Nanobody designs against translation initiation factor 2 subunit beta

The target was the beta subunit of translation initiation factor 2 from Candidatus Lokiarchaeota, possibly just one domain of the protein.

Target sequence: MSEEEYTKLLDRAFEKIPEGFHETDRWKIPTARLEFEGKNTLIVNFKEIIENLKRDDKHFIKFILQEVGTAGGIKGNKAILKGKQKLSTIDRLIKNYCEKFVICETCLKPDTVIIKEGRSHLLVCHACGTRHPVKL

Starting nanobody: QVQLVEYGGGSVQAGGYLRLSCVASGSSSSLLVAGWYRQAPGKERELVASIFFSGRTNYADSVKGRFTISRDNAKNTVYLQMNSLKPEDTAVYYCAAVSFGNLNPVYWGQGTQVTVSS

The predicted pose of the binder on its target:
Amino acid sequence: MSEEEYTKLLDRAFEKIPEGFHETDRWKIPTARLEFEGKNTLIVNFKEIIENLKRDDKHFIKFILQEVGTAGGIKGNKAILKGKQKLSTIDRLIKNYCEKFVICETCLKPDTVIIKEGRSHLLVCHACGTRHPVKL
Amino acid sequence: QVQLVEYGGGSVQAGGYLRLSCVASGSSSSLLVAGWYRQAPGKERELVASIFFSGRTNYADSVKGRFTISRDNAKNTVYLQMNSLKPEDTAVYYCAAVSFGNLNPVYWGQGTQVTVSS
């Protein structure tokens, strides 16, 4: 075994392999957990949803309220919606939000941000570099 | 996991048409978003068209007005209708998609050859 071959084997052995890497470490669309408070609906994992989406919480809740056609807002780490809302409705709207404001239509990856450029907002994909206008 | 299989490739003369289909199977085979991509020899793979579960579409400028992407969510199938084909459309066409599942990797088919002769 040559010294060069030995060195290459050591380099491969020391190549960093993540210990305990997760099969589910890939991004996935979050789902809601609901609780009811009187005639109102709480999205109790609202902060977790926002953290997964990496989007503005006021923009997201405004989208949900408009699509449901109800009043509500942010309540600490939760969101509150007037009326008893179905889980299937809220989860569908989270998916619709991702289609419009998270998923890149060019490379299909969620590695995106919304930036302000002048008076316009752009969805910018960090995986493929595509930029396209969005309406907030 | 999701498996994607493309159908419908082949050879046609310029001005002709082809219809590609991409059938998704496996666990969590409902597709959030899917697209058709193409790669000509010596060129980078490029988006042709994409379609979301809602039916919202996106097209490359080079194919607007000639190609139509569509989907049948009940069959987990995505289609590319290619009309007014040109020799420049000659490429291997790939289906790609992201599923509604615990994992959201982009899945790829094996590709299907489309050849347009003048």

The site combined a charged helical face (target K95, N96, E99 and K100) with loops spanning target F21 to I29 and I103 to P110. Residues are numbered sequentially along each chain, without an antibody numbering scheme. All structures and binding effects described here were computed, and none was measured. Each design was built on and compared with the best so far, called the working design, and every swap was in the binder.

1. CDR2 received F to D at position 53 and N to H at position 58. F53 had only grazed target E99, and N58 had packed on target E105. The pair was predicted to make a much tighter binder, which became the working design. D53 formed a salt bridge with target K95, despite lying near the like charge of E99, while H58 added a hydrogen bond to target E105. Both polar contacts plausibly helped, though their shares were not separated.

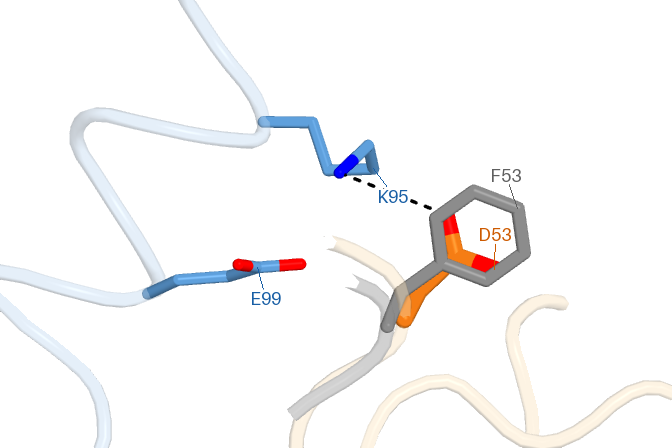
F to D at position 53 beside target K95 and E99, with the old side chain gray, the new one orange and target residues blue. Only one of the repeated predictions is pictured each time, with dashes for its possible hydrogen bonds; the text follows the consensus of the predictions, so the two can differ.

2. The swaps were L to I at position 32 (CDR1) and S to N at position 50 (CDR2). L32 had packed on target I29, K95 and I103, and S50 had hydrogen-bonded to the target E105 backbone. Predicted binding persisted about unchanged, and the working design stayed. I32 traded target I29 for E99, while N50 kept the backbone bond and reached target L108. These modest changes apparently preserved the fit.

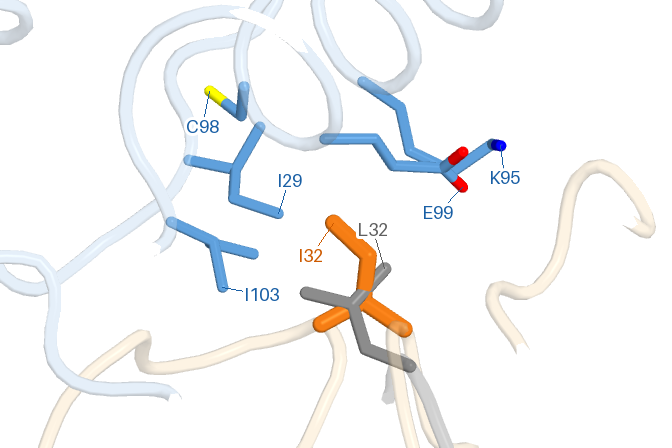
L to I at position 32, with target I29, K95, E99 and I103.

3. This design combined A to L at position 34 (CDR1) with F to W at position 100 (CDR3). A34 had brushed target L108, and F100 had rested on target K95. The prediction marked it as a much worse binder, and it was dropped. No reliable bound arrangement emerged. Both side chains grew, so crowding was a possible cause.

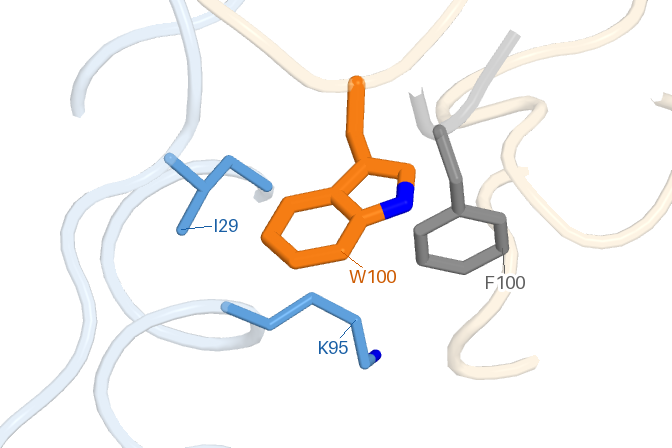
F to W at position 100, overlaid on the earlier pose near target I29 and K95.

4. Next came V to A at position 33 (CDR1) and D to N at position 53. V33 had packed on target L108, and D53 had paired with target K95. They amounted to a large downgrade in predicted binding and were not kept. A33 hardly reached L108, and neutral N53 lost the salt bridge, only skimming target E99. Losing hydrophobic packing and a charge pair together probably explained the drop.

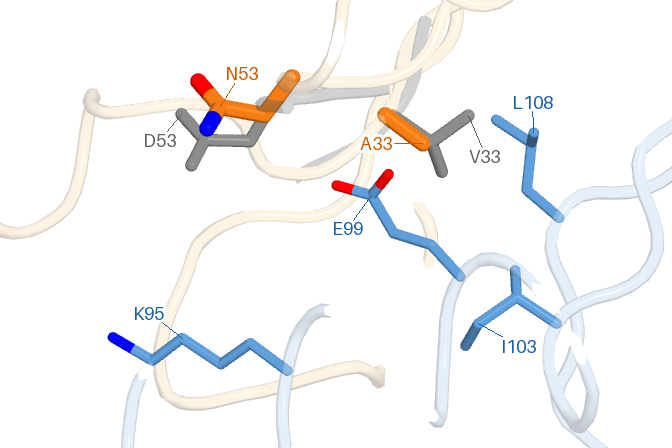
D to N at position 53 and V to A at position 33, with target K95, E99, I103 and L108.

5. CDR1 received L to R at position 32 and V to F at position 33. The old residues had covered target I29, K95 and I103, and target L108, respectively. The interface was predicted to become much weaker, so the working design stayed. The complex could not be modelled with confidence. A charge on this largely hydrophobic patch, or a bulky ring beside it, may have spoiled the fit.

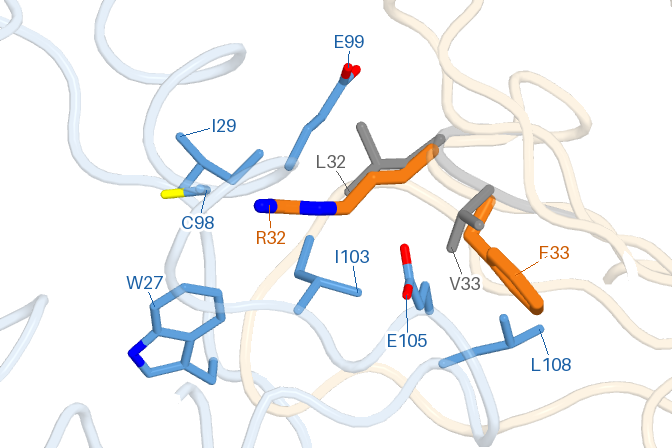
L to R at position 32 and V to F at position 33, overlaid on the earlier pose near target I29, I103 and L108.

6. CDR3 received N to Y at position 104 and V to I at position 106. N104 had touched target D25, and V106 had packed on target L108 and K109. The binder was predicted to be neither tighter nor looser, and the swaps were left behind. Y104 lay against target E23, K109 and P110 and hydrogen-bonded to D111, while I106 kept the valine's partners. Binder V98 lost contact with target L108, which may have offset the gains.

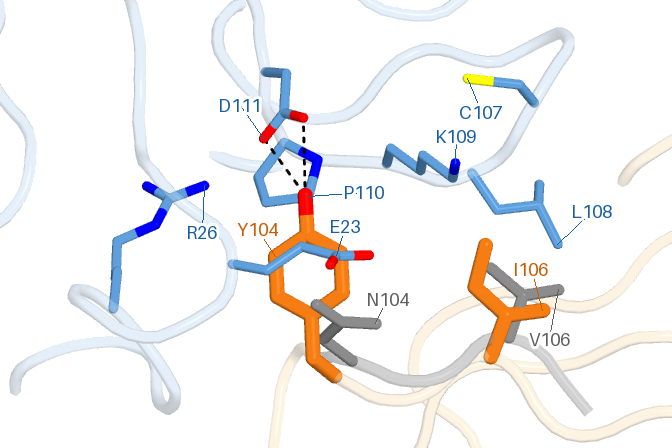
N to Y at position 104 and V to I at position 106, with target E23, L108, K109, P110 and D111.

7. The swaps were L to H at position 32 and H to Y at position 58. L32 had sat on target I29, K95 and I103, and H58 had hydrogen-bonded to target E105. Predicted binding deteriorated sharply, and the design was discarded. No dependable pose was found. Histidine may have been too polar for the leucine's patch, or tyrosine too long beside E105.

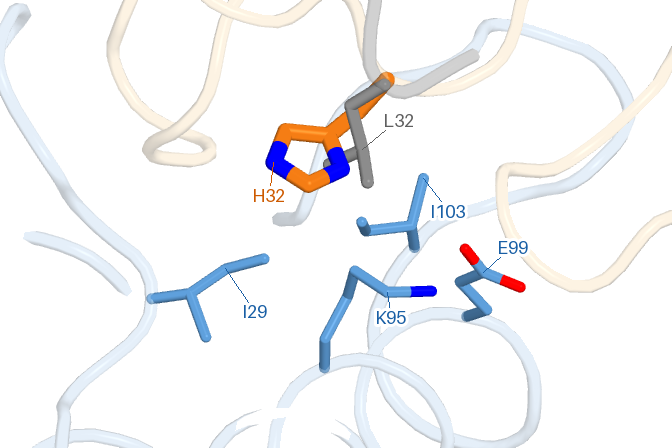
L to H at position 32, overlaid on the earlier pose near target I29, K95, E99 and I103.

8. This design carried N to I at position 104 and P to D at position 105, both in CDR3. N104 had packed on target D25, which P105 had only grazed. It was predicted to be a far worse binder and was set aside. I104 moved onto target R26 and W27, while D105 found no lasting partner. A negative charge near target D25, or the loss of proline's rigidity, could have been costly.

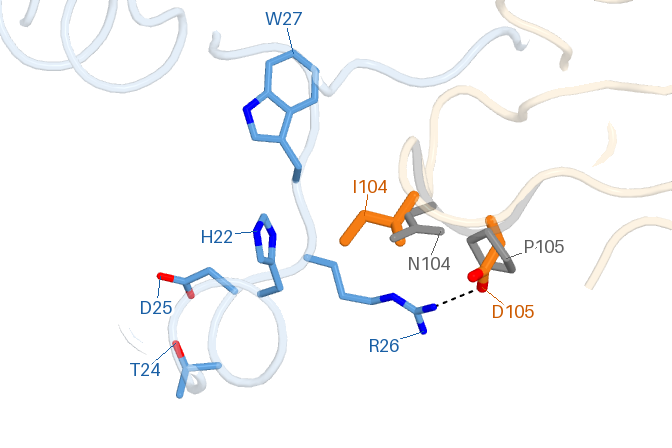
N to I at position 104 and P to D at position 105, with target D25, R26 and W27.

9. D to F at position 53 came with P to T at position 105. D53 had bridged to target K95, and P105 had brushed target D25. The change was roughly neutral for predicted binding, and the working design stayed. The nanobody adopted a different pose, with F53 on target R92, K95 and N96 and T105 hydrogen-bonded to the target G20 backbone. These contacts may have compensated for the lost salt bridge.

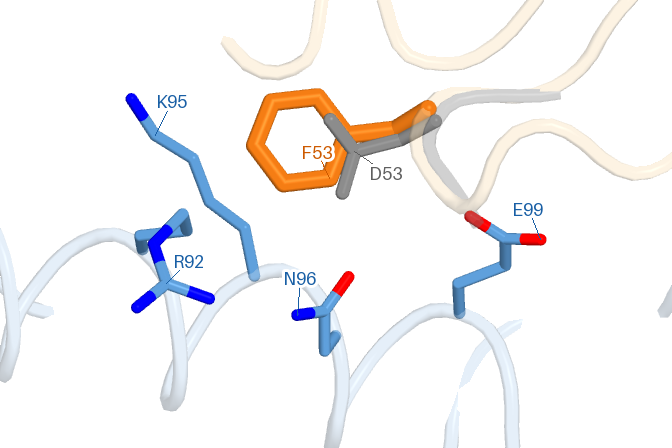
D to F at position 53, with the old binder overlaid on the new pose near target R92, K95, N96 and E99.

10. D to F at position 53 was paired this time with S to T at position 99 (CDR3). D53 had held target K95, whereas S99 had no stable target contact. The interface was predicted to weaken, and neither swap was kept. F53 merely grazed target E99, T99 stayed unengaged, and binder L32 lost target K95. Without the new contacts of design 9, the missing salt bridge was the likeliest cause.

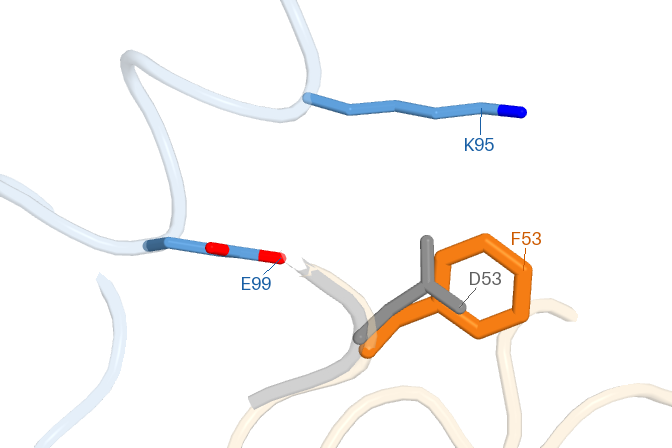
D to F at position 53, with target K95 and E99.

11. The swaps were R to H at position 56 (CDR2) and P to D at position 105. R56 had bonded to the target E99 backbone, packed on K100 and formed a salt bridge with E105, while P105 had skimmed target D25. The pair was predicted to make a much looser binder and was dropped. The pose shifted, H56 made only a hydrogen bond to target E105, and binder H58 lost its own bond to that residue. D105 again lacked a steady partner and, being shared with design 8, may have contributed.

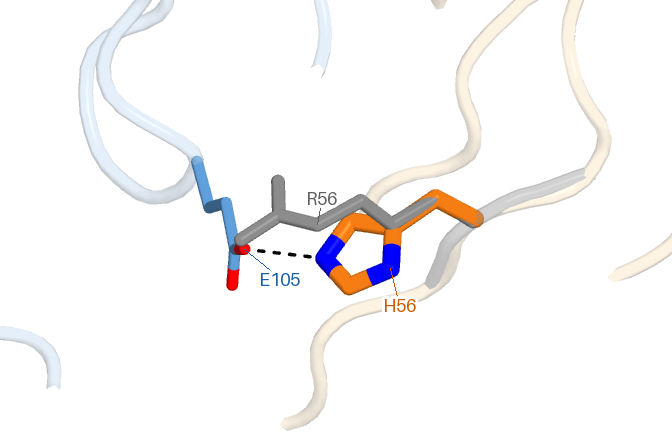
R to H at position 56, with the old binder overlaid on the new pose near target E105.

12. CDR3 received G to S at position 101 and N to R at position 104. G101 had brushed target K28, and N104 had packed on target D25. Predicted binding improved, and this became the working design. S101 lightly touched target R26 and K28, and R104 packed on target F21. Binder N102 gained a hydrogen bond to the target W27 backbone, F100 reached target I29, and L32 reached target E99. The benefit seemed to come from better seating of the loop as a whole, with neither swap isolated.

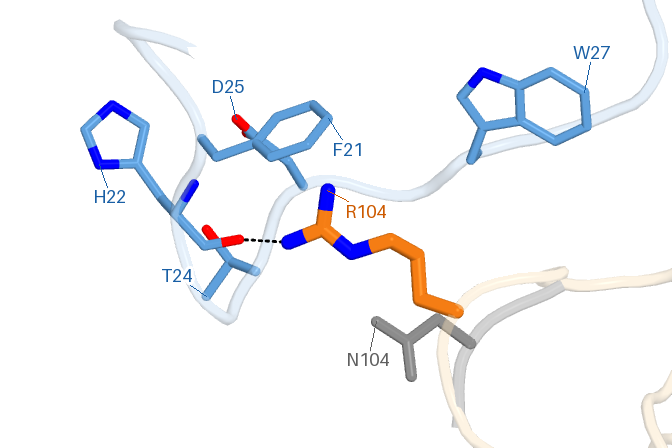
N to R at position 104, with target F21, H22, D25 and W27.

13. This design combined G to F at position 35 (CDR1) with S to F at position 101. G35 had made slight contact with target L108, and S101 with target R26 and K28. The prediction labelled it a much worse binder, and the working design stayed. No convincing complex formed in the model. There may have been no room for a ring at one or both positions.

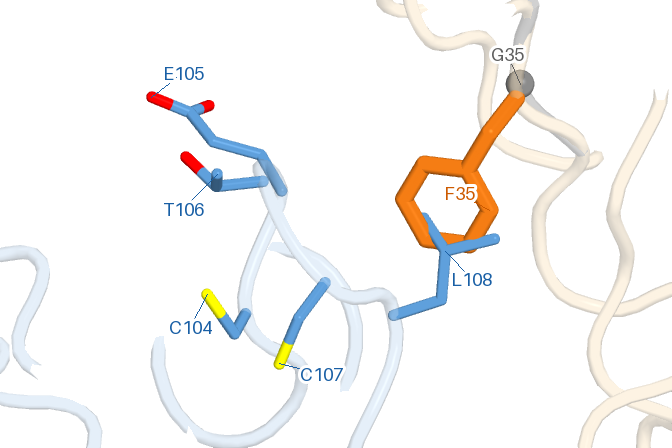
G to F at position 35, overlaid on the earlier pose near target E105, T106 and L108.

14. The swaps were L to F at position 32 and D to I at position 53. L32 had packed on target I29, K95, E99 and I103, and D53 had paired with K95. They were a large downgrade to predicted binding and were discarded. In a shifted pose, F32 retained only target E99 and I103, and I53 only a backbone hydrogen bond to E99. Both had let go of target K95, which probably contributed.

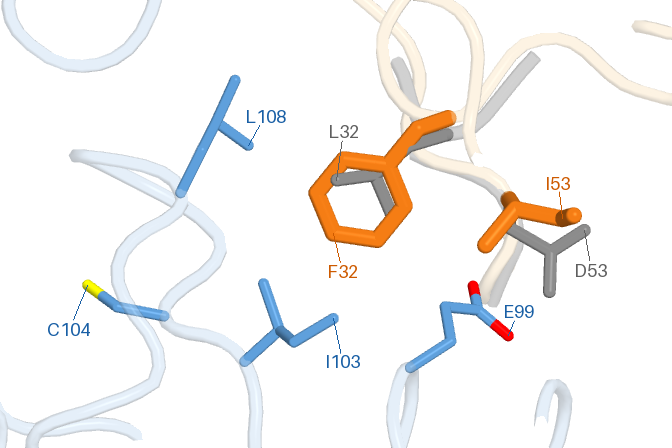
L to F at position 32 and D to I at position 53, with the old binder overlaid on the new pose near target E99 and I103.

15. L to I at position 32 came with S to Q at position 50. L32 had spanned target I29, K95, E99 and I103, and S50 had bonded to the target E105 backbone. The interface was predicted to become far weaker, so the working design stayed. The binder could not be placed reliably. Since design 2 had tolerated I32 with N50, the longer glutamine was the stronger suspect, although CDR3 had also changed since then.

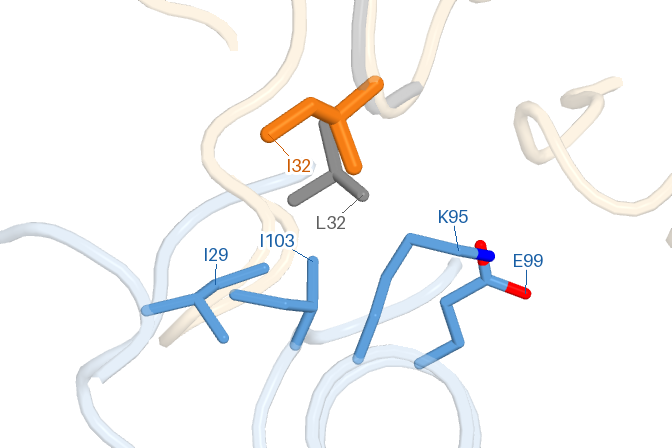
L to I at position 32, overlaid on the earlier pose near target I29, K95, E99 and I103.

16. CDR3 received N to I at position 102 and L to F at position 103. Both old residues had bonded to the target W27 backbone, with N102 packing on target R26 and L103 on target W27, I29 and I103. The binder was predicted to be looser and was not kept. I102 bonded to W27 through its backbone and touched target K28, but F103 moved to target K16, I17, P18 and R26. Binder F100 also lost target I29, so uncovering the hydrophobic patch probably outweighed the new contacts.

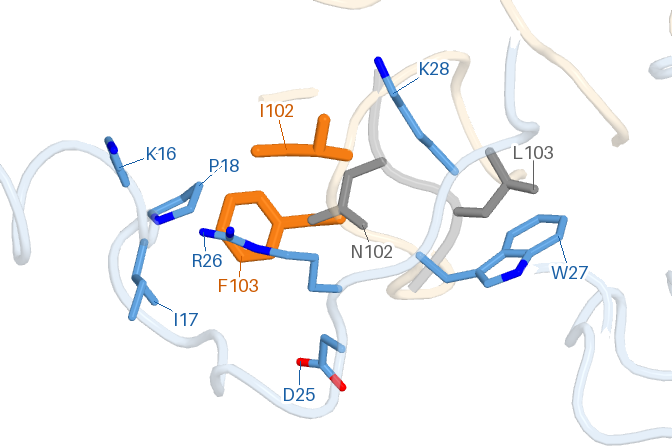
L to F at position 103 and N to I at position 102, with the old binder overlaid on the new pose near target K16, I17, P18, R26 and W27.

17. CDR2 received F to R at position 52 and H to Y at position 58. F52 had lain across target E99, I103 and E105, and H58 had hydrogen-bonded to E105. Predicted binding deteriorated greatly, and the working design stayed. No trustworthy pose emerged. Arginine may have been a poor replacement for the flat ring despite the nearby acids, though Y58, shared with design 7, could also have been responsible.

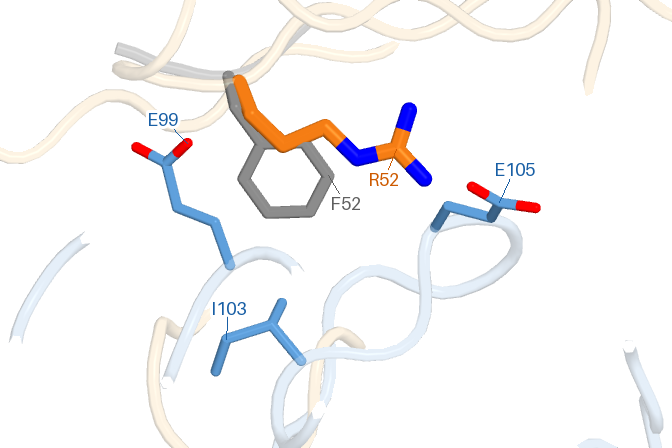
F to R at position 52, overlaid on the earlier pose near target E99, I103 and E105.

Design 12 was the best overall, carrying D53, H58, S101 and R104. It was predicted to bind far better than the starting nanobody, with a confidently modelled interface.

Final sequence: QVQLVEYGGGSVQAGGYLRLSCVASGSSSSLLVAGWYRQAPGKERELVASIFDSGRTHYADSVKGRFTISRDNAKNTVYLQMNSLKPEDTAVYYCAAVSFSNLRPVYWGQGTQVTVSS

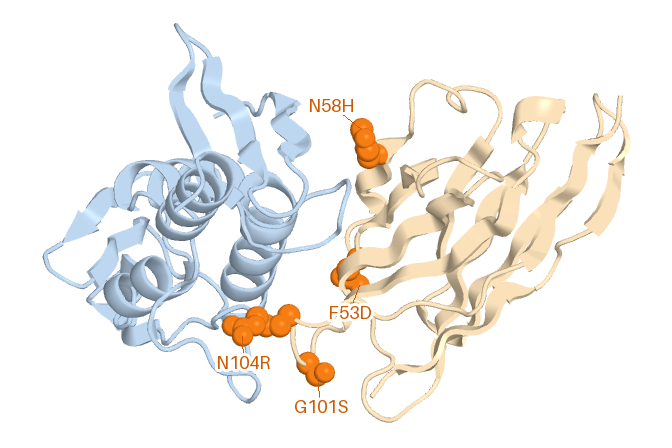
The whole final complex, with the target pale blue, the binder pale orange and side chains that differ from the start as orange spheres.

The predictions favored hydrophobic cover for target I29 and I103, supplied by binder L32, F52, F100 and L103, and for target L108, supplied by binder V33 and V98. Around that core they favored an acid at binder position 53 facing target K95, and hydrogen-bonding side chains: S54 for target E99, H58 for target E105, and S50 and framework Y37 for the backbone of target E105 and T106. Binder R56 packed on target K100, though without its earlier salt bridge to E105. CDR3 did best with N102 and L103 bonded to the target W27 backbone and R104 against target F21.

The predictions disfavored added bulk at binder positions 32 to 35, glutamine at 50, tyrosine at 58, aspartate at 105, and replacing F52, R56 or L103. Removing D53 was tolerated only in a different pose. Because every design changed two residues, these cautions apply most firmly to the pairs actually tried.